Interviewer: The target is alpha-amylase inhibitor Paim-1 from Streptomyces olivaceoviridis: ASEPAPACVVMYESWRYTTAANNCADTVSVSVAYQDGATGPCATLPPGAVTTVGEGYLGEHGHPDHLALCPSS

The starting antibody Fv, with each chain numbered sequentially, is: VH: QVQLVQSGAEVKKPGSSVKVSCKASGYTDDKYAISWVRQAPGQGLEWIGGILVDYNRTNYNAKFQGRVTITVDKSTTTAYMELSSLRSEDTAVYFCARDGDDEAPGALDVWGQGTTVTVSS VL: DIQMTQSPSSLSASVGDRVTITCKASQSVKSFQAWYQQKPGKAPKFLIYANTLRASGVPDRFSGSGSGTDFTLTISSLQPEDFATYFCQQHSKTDETFGQGTKLEIK

The predicted pose of the binder on its target:
């Protein structure tokens, strides 16, 4: 089971993209968990990185729910 | 090296419709979005709406809901914006613009040259 | 919808001056704020995204700062080609909105 991402990793939702910002001091690997139960792929974010982690809420899976830690592999 | 090239200027009468095209080049897949923004003479920028090309799904500014239709023809990589029931207030330059990729979703990093639409009685 | 209010509406400055332009959102837009430069008769040019990051090819005299509701564009040493109108934009929610613009004129 995956843990929620630390609070310093912030999720932003928009109509076309779900974005994660790593405001933590360490590199963090996260995936988006959607309200429909789907998950996005694992993304590794160095400190300060801002990147798309999945489709936005007009995409296939609707609104995201949270970011979760994922094993970097 | 994405480029957006728009159709030419239009002069229209009130009550009619206009359809502006925006041909994209330099894309390698359908995973992008096109937004439409207008600028009335001497005024600022106003977002009209946009389309997710891959899913053919649209998002419209509520001000224009019911009067605007945004579509895309994937085979020609051309987006279209049609605005109906034109009024003199719709006189503006209409721009298409690409949504930025993973780092700047919703920021408009590539712009078309603009299409002047004049609505006069 | 989210209102973006720019200040000032216009500004006169000389080459070499440091200028600042502010933009205030009516509610938090987090990091979903951008700046654009527009010259007369041209399409807007992408300048700053994610509050602080310069677009490719933008000189380092341009910088963005702020987060949440208060944003600033700074030009550290104004050049002749910088006289233009500047727009802020939010894209955090369903609607995207722009500030009314700030016209930067030669003094």

Designer: All structures and binding outcomes discussed here are computed predictions, not measurements.

Interviewer: Will N to L at heavy position 59 let the binder engage the target more strongly?

Designer: No, about as strongly in the prediction, so the start remains the running best. This CDR-H2 replacement trades a polar amide for a similarly sized hydrophobic group. Neither design is placed reliably on the target, leaving no contacts to compare.

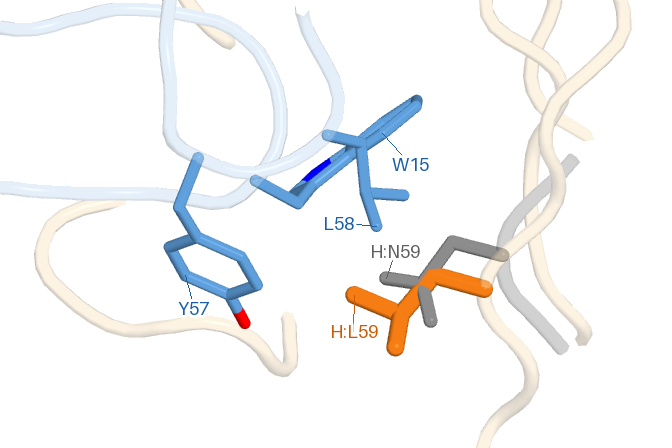
Heavy N to L at position 59 is shown with target W15, Y57 and L58, with the old side chain gray, the new one orange and the target residues blue. The close-ups each come from a single predicted structure, whose polar contacts are dashed; the text goes by what most predictions agree on, which may be fewer bonds.

Interviewer: How does binding shift, if at all, with heavy I to M at position 51, T to W at 58 and G to A at 106?

Designer: Predicted binding shifts downward, and the variant is dropped. It changes a hydrophobic shape and adds an aromatic group in CDR-H2, and adds a methyl in CDR-H3. With the docking still uncertain, contacts cannot explain the decline.

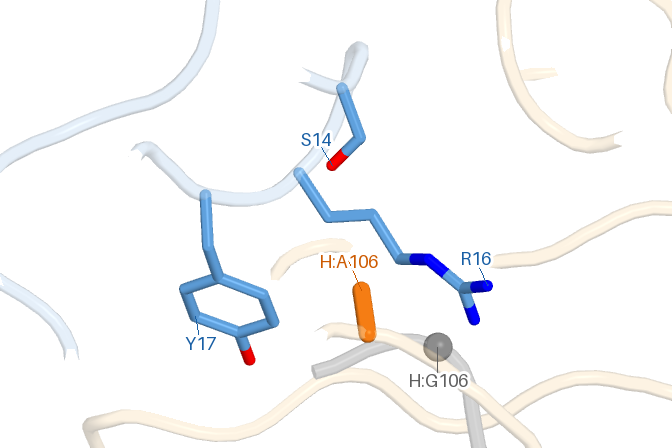
Heavy G to A at position 106 is shown with target S14, R16 and Y17.

Interviewer: Suppose heavy T to I at position 58, heavy D to Y at 102 and light E to D at 96 were present. Would this be a poorer binder?

Designer: No, it is modelled as about as good as before, so the start stays. These replacements lie in CDR-H2, CDR-H3 and CDR-L3, and no dependable pose emerges. A neutral combination can still conceal opposing effects.

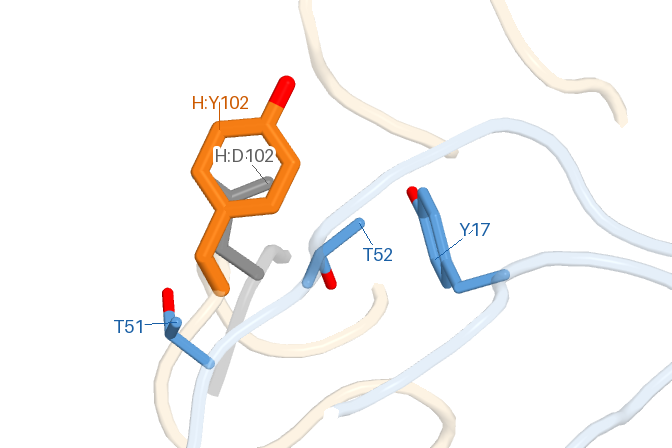
Heavy D to Y at position 102 is shown with target Y17, T51 and T52.

Interviewer: Light E to D at position 96, alone, would impair recognition. True?

Designer: Not true; recognition is predicted to improve, and this becomes the running best. The binder now settles into a defined pose, with light D96 forming a salt bridge to target R16. Aspartate keeps the charge on a shorter side chain, which may position it better. The previous variant's heavy replacements apparently masked this benefit.

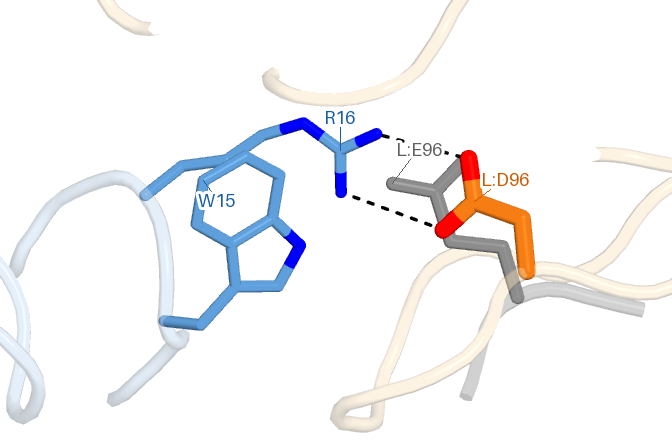
Light E to D at position 96 is shown with target W15 and R16.

Interviewer: Following D to H at heavy position 102, how does the binder compare with the running best?

Designer: It is predicted to bind far worse, so aspartate stays. Heavy D102 rests against target T51 and hydrogen-bonds to it and to the backbone of T52. With histidine, the pose becomes uncertain again. A compact carboxylate probably suits this strand better than a ring, which could also explain why the variant with tyrosine here gains nothing.

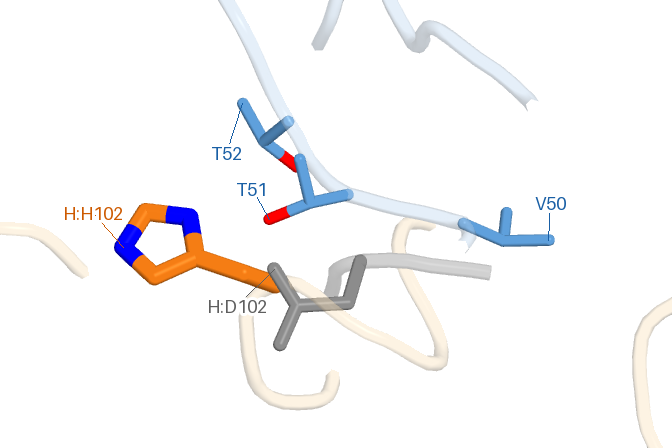
Heavy D to H at position 102 is shown with target V50, T51 and T52.

Interviewer: What is the net effect of heavy G to W at position 106 with light T to D at 94?

Designer: A net gain in computed binding, and both are carried forward. Heavy G106 only grazes target R16, whereas tryptophan lies against Y12, E13, S14 and T19 and hydrogen-bonds to T19. Light 94, in CDR-L3, hydrogen-bonds to target Y57 either way. The pose shifts, with heavy Y55 gaining a hydrogen bond to target E55 as heavy R57 loses its salt bridge there. The indole plausibly fills empty space, though this variant cannot apportion credit.

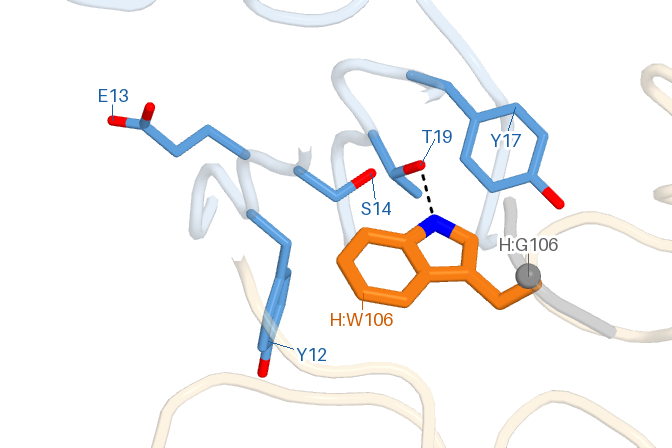
Heavy G to W at position 106 is shown with target Y12, E13, S14, Y17 and T19, with the old binder laid onto the new pose.

Interviewer: Will heavy A to T at position 33 and G to Q at 100 make it engage more strongly?

Designer: No, about as strongly by prediction, and neither is kept. In CDR-H1, threonine adds target W15 to alanine's contact with R16. In CDR-H3, glutamine only brushes target Y17, as glycine does. Elsewhere, heavy W106 gains target V50 and T51 but loses Y12, and heavy L52 and D99 lose packing against target R16, so gains and losses may cancel.

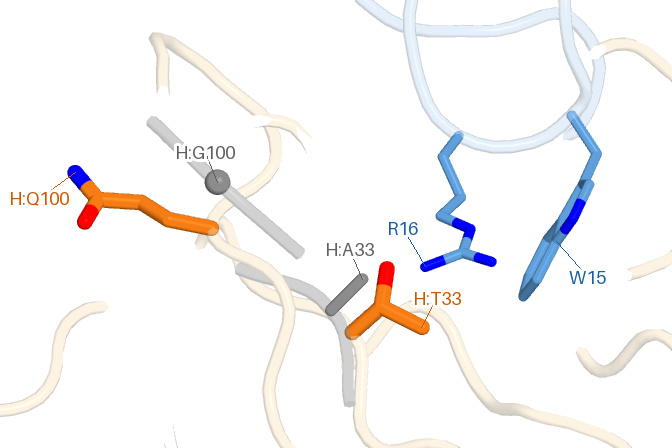
Heavy A to T at position 33 and G to Q at 100 are shown with target W15 and R16.

Interviewer: How does binding shift with heavy W to F at position 106, light H to N at 91 and light K to Y at 93?

Designer: It shifts downward in the prediction, so the running best stands. Phenylalanine contacts target Y17 and T19, but gives up Y12, E13 and S14 and lacks tryptophan's hydrogen-bond donor. In CDR-L3, light N91 only skims target R16, where histidine sits snugly. Light Y93 keeps lysine's contacts and adds hydrogen bonds to target Y57 and H63, so new bonds alone do not assure a gain.

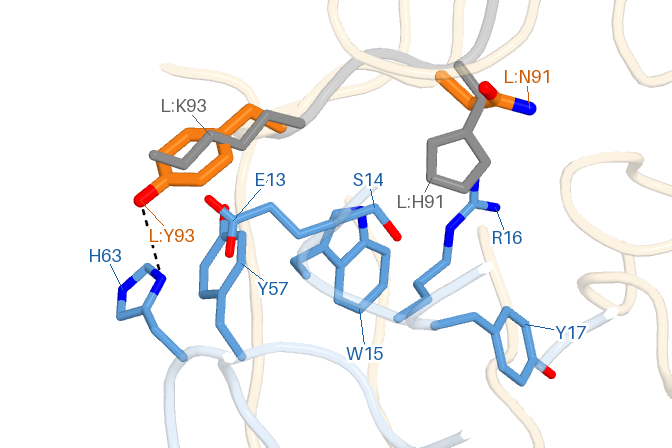
Light K to Y at position 93 and H to N at 91 are shown with target residues including E13, W15, R16, Y57 and H63.

Interviewer: Suppose heavy I to W at position 51 and light D to Y at 95 were present. Would it be a poorer binder?

Designer: Yes, a far poorer one as modelled, and both are discarded. Heavy 51 hardly reaches target W15 before or after, and light 95 goes from no stable contact to grazing it. The pose moves, and heavy L52 and Y55 lose contacts with target L58, E55 and G59. The bulky rings may distort the binder's own loops.

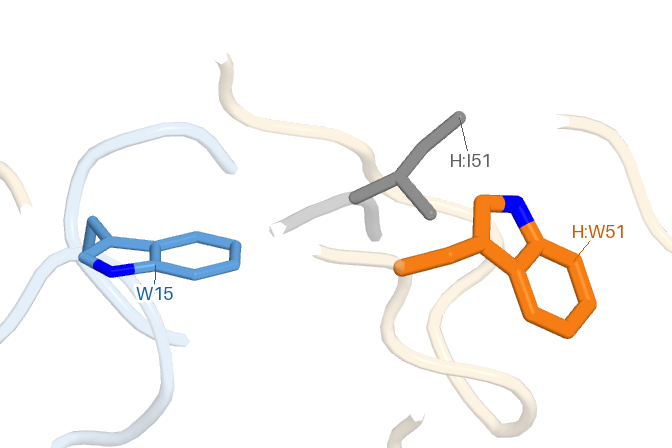
Heavy I to W at position 51 is shown with target W15.

Interviewer: Light F to S at position 32, H to E at 91 and K to R at 93 would impair recognition. True?

Designer: True, predicted recognition is greatly impaired, and none is kept. Light F32, in CDR-L1, covers target Y12, T19 and V50, while serine makes no lasting contact. Light R93 retains target E13 and the backbone bond to W15, but loses Y57. Light E91 gains a hydrogen bond to target W15 and packing against Y17. Losing the aromatic cover is a plausible cause, though it is not isolated.

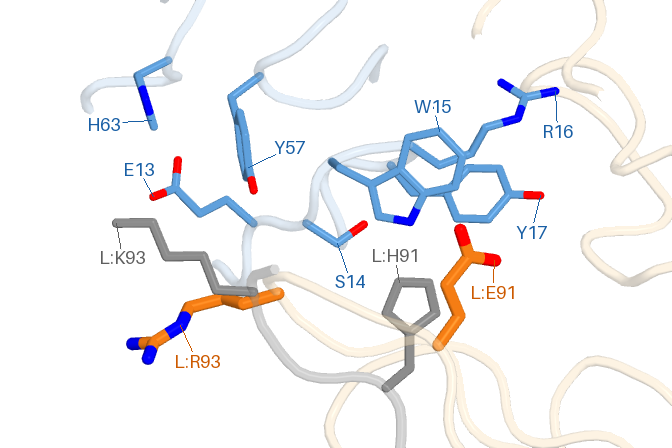
Light K to R at position 93 and H to E at 91 are shown with target residues including E13, W15, R16, Y17 and Y57.

Interviewer: Following S to L at light position 92, how does it compare with the running best?

Designer: It is expected to bind worse, so serine stays. Serine scarcely meets target S14, while leucine presses against Y12. Meanwhile heavy W106 loses target Y12 and S14, and heavy D99 loses its salt bridge to target R16. Leucine seems to compete for surface that is already well used.

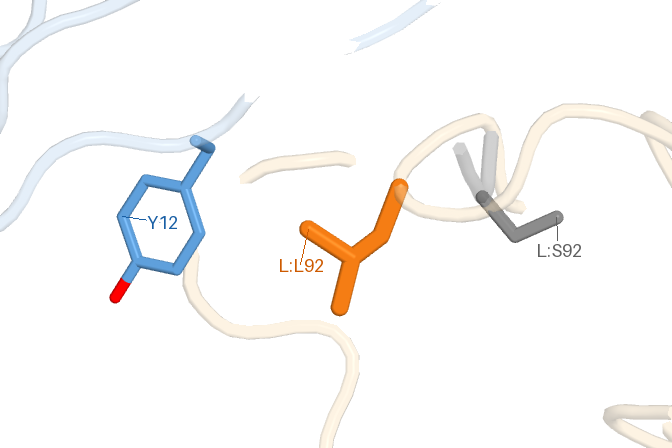
Light S to L at position 92 is shown with target Y12.

Interviewer: What is the net effect of W to G at heavy position 106?

Designer: A net loss in predicted binding, so tryptophan remains. Its broad packing and hydrogen bond to target T19 give way to glancing contacts with R16 and Y17. Because light D94 is unchanged, this variant shows that the tryptophan itself contributes.

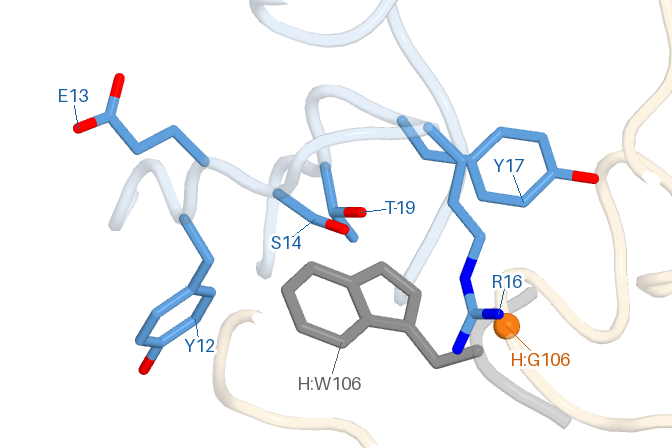
Heavy W to G at position 106 is shown with target Y12, E13, S14, R16, Y17 and T19.

Interviewer: Will heavy I to L at position 34, light K to E at 30 and light H to T at 91 make it engage more strongly?

Designer: Yes, slightly more strongly in the prediction, and all three join the running best. Heavy 34, in CDR-H1, has no persistent target contact either way. Light 30, in CDR-L1, loosens against target Y12, as does light 91 against R16. Those changes do not explain the gain. It may be indirect, since heavy A33 picks up target W15 and a backbone hydrogen bond to Y17, and heavy P105 reaches target T51.

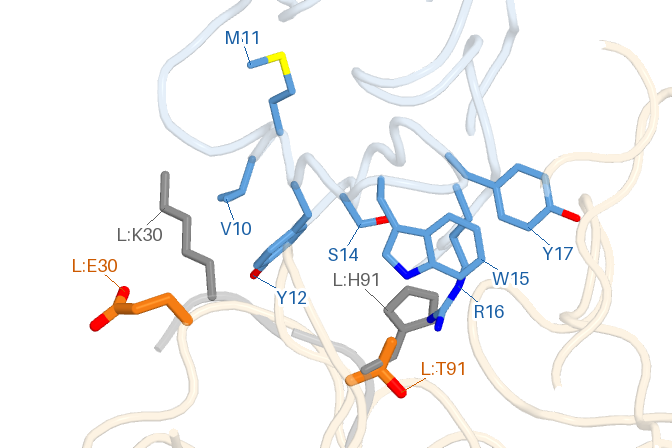
Light H to T at position 91 and K to E at 30 are shown with target residues including Y12, S14, W15 and R16.

Interviewer: Can you tell me how binding shifts with R to W at heavy position 57?

Designer: Computed binding shifts downward, and arginine stays. From CDR-H2, heavy R57 hydrogen-bonds to the backbone of target L58 and G59. Tryptophan lies against both without those bonds, suggesting that this loop prefers a flexible hydrogen-bond donor to aromatic bulk.

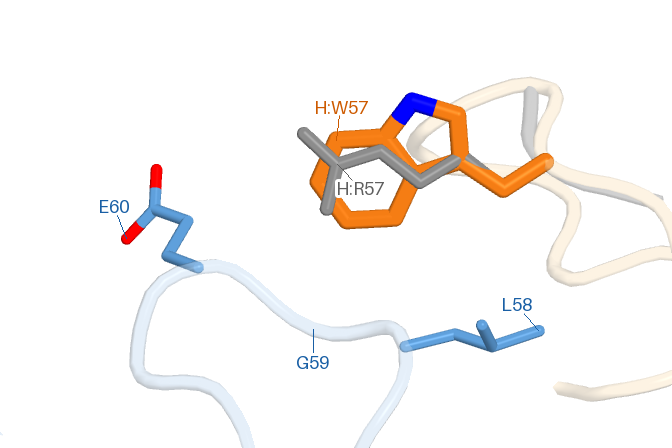
Heavy R to W at position 57 is shown with target L58, G59 and E60.

Interviewer: Suppose light S to L at position 92 and K to Y at 93 were present. Would it be a poorer binder?

Designer: Yes, a poorer one by prediction, and neither is kept. Leucine again moves from serine's faint contact with target S14 onto Y12. Light K93 has a salt bridge to target E13 and a backbone bond to W15, whereas tyrosine here holds no stable contact. Heavy D99 also loses its salt bridge to target R16, as with leucine alone, so tyrosine's share is unclear.

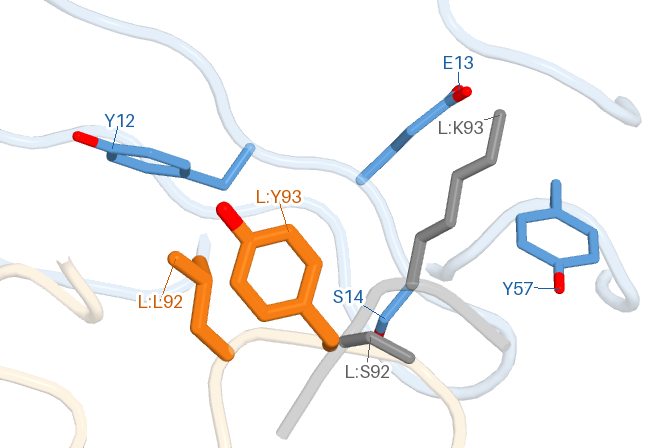
Light K to Y at position 93 and S to L at 92 are shown with target Y12, E13, S14 and Y57.

Interviewer: Which design is best overall?

Designer: The one carrying heavy L34 and W106 with light E30, T91, D94 and D96. It is predicted to bind far better than the start, with moderate confidence in its interface. Its sequence is: VH: QVQLVQSGAEVKKPGSSVKVSCKASGYTDDKYALSWVRQAPGQGLEWIGGILVDYNRTNYNAKFQGRVTITVDKSTTTAYMELSSLRSEDTAVYFCARDGDDEAPWALDVWGQGTTVTVSS VL: DIQMTQSPSSLSASVGDRVTITCKASQSVESFQAWYQQKPGKAPKFLIYANTLRASGVPDRFSGSGSGTDFTLTISSLQPEDFATYFCQQTSKDDDTFGQGTKLEIK

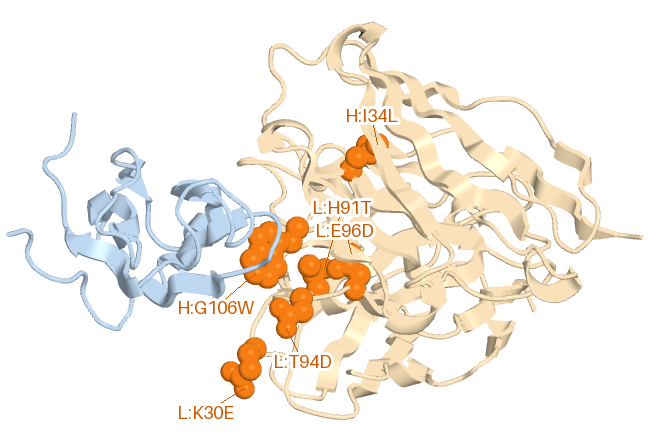
The whole final complex is shown with the target pale blue, the binder pale orange and the side chains that differ from the start as orange spheres.

Interviewer: What does this target want from a binder?

Designer: The predictions favor short acidic side chains at light 96 and heavy 99, paired with target R16. They favor aromatic cover over target Y12 and T19, from tryptophan at heavy 106 and probably phenylalanine at light 32. Heavy A33, W47, L52 and N59 surround target W15. Polar contacts complete the site, joining heavy R57 to the target backbone at L58 and G59, heavy Y55 to target E55, light K93 to target E13 and light D94 to target Y57.

They also favor keeping aspartate at heavy 102 and a small residue at light 92. They argue against rings at heavy 57 and 102 and, less certainly, against added bulk at heavy 51 and light 95.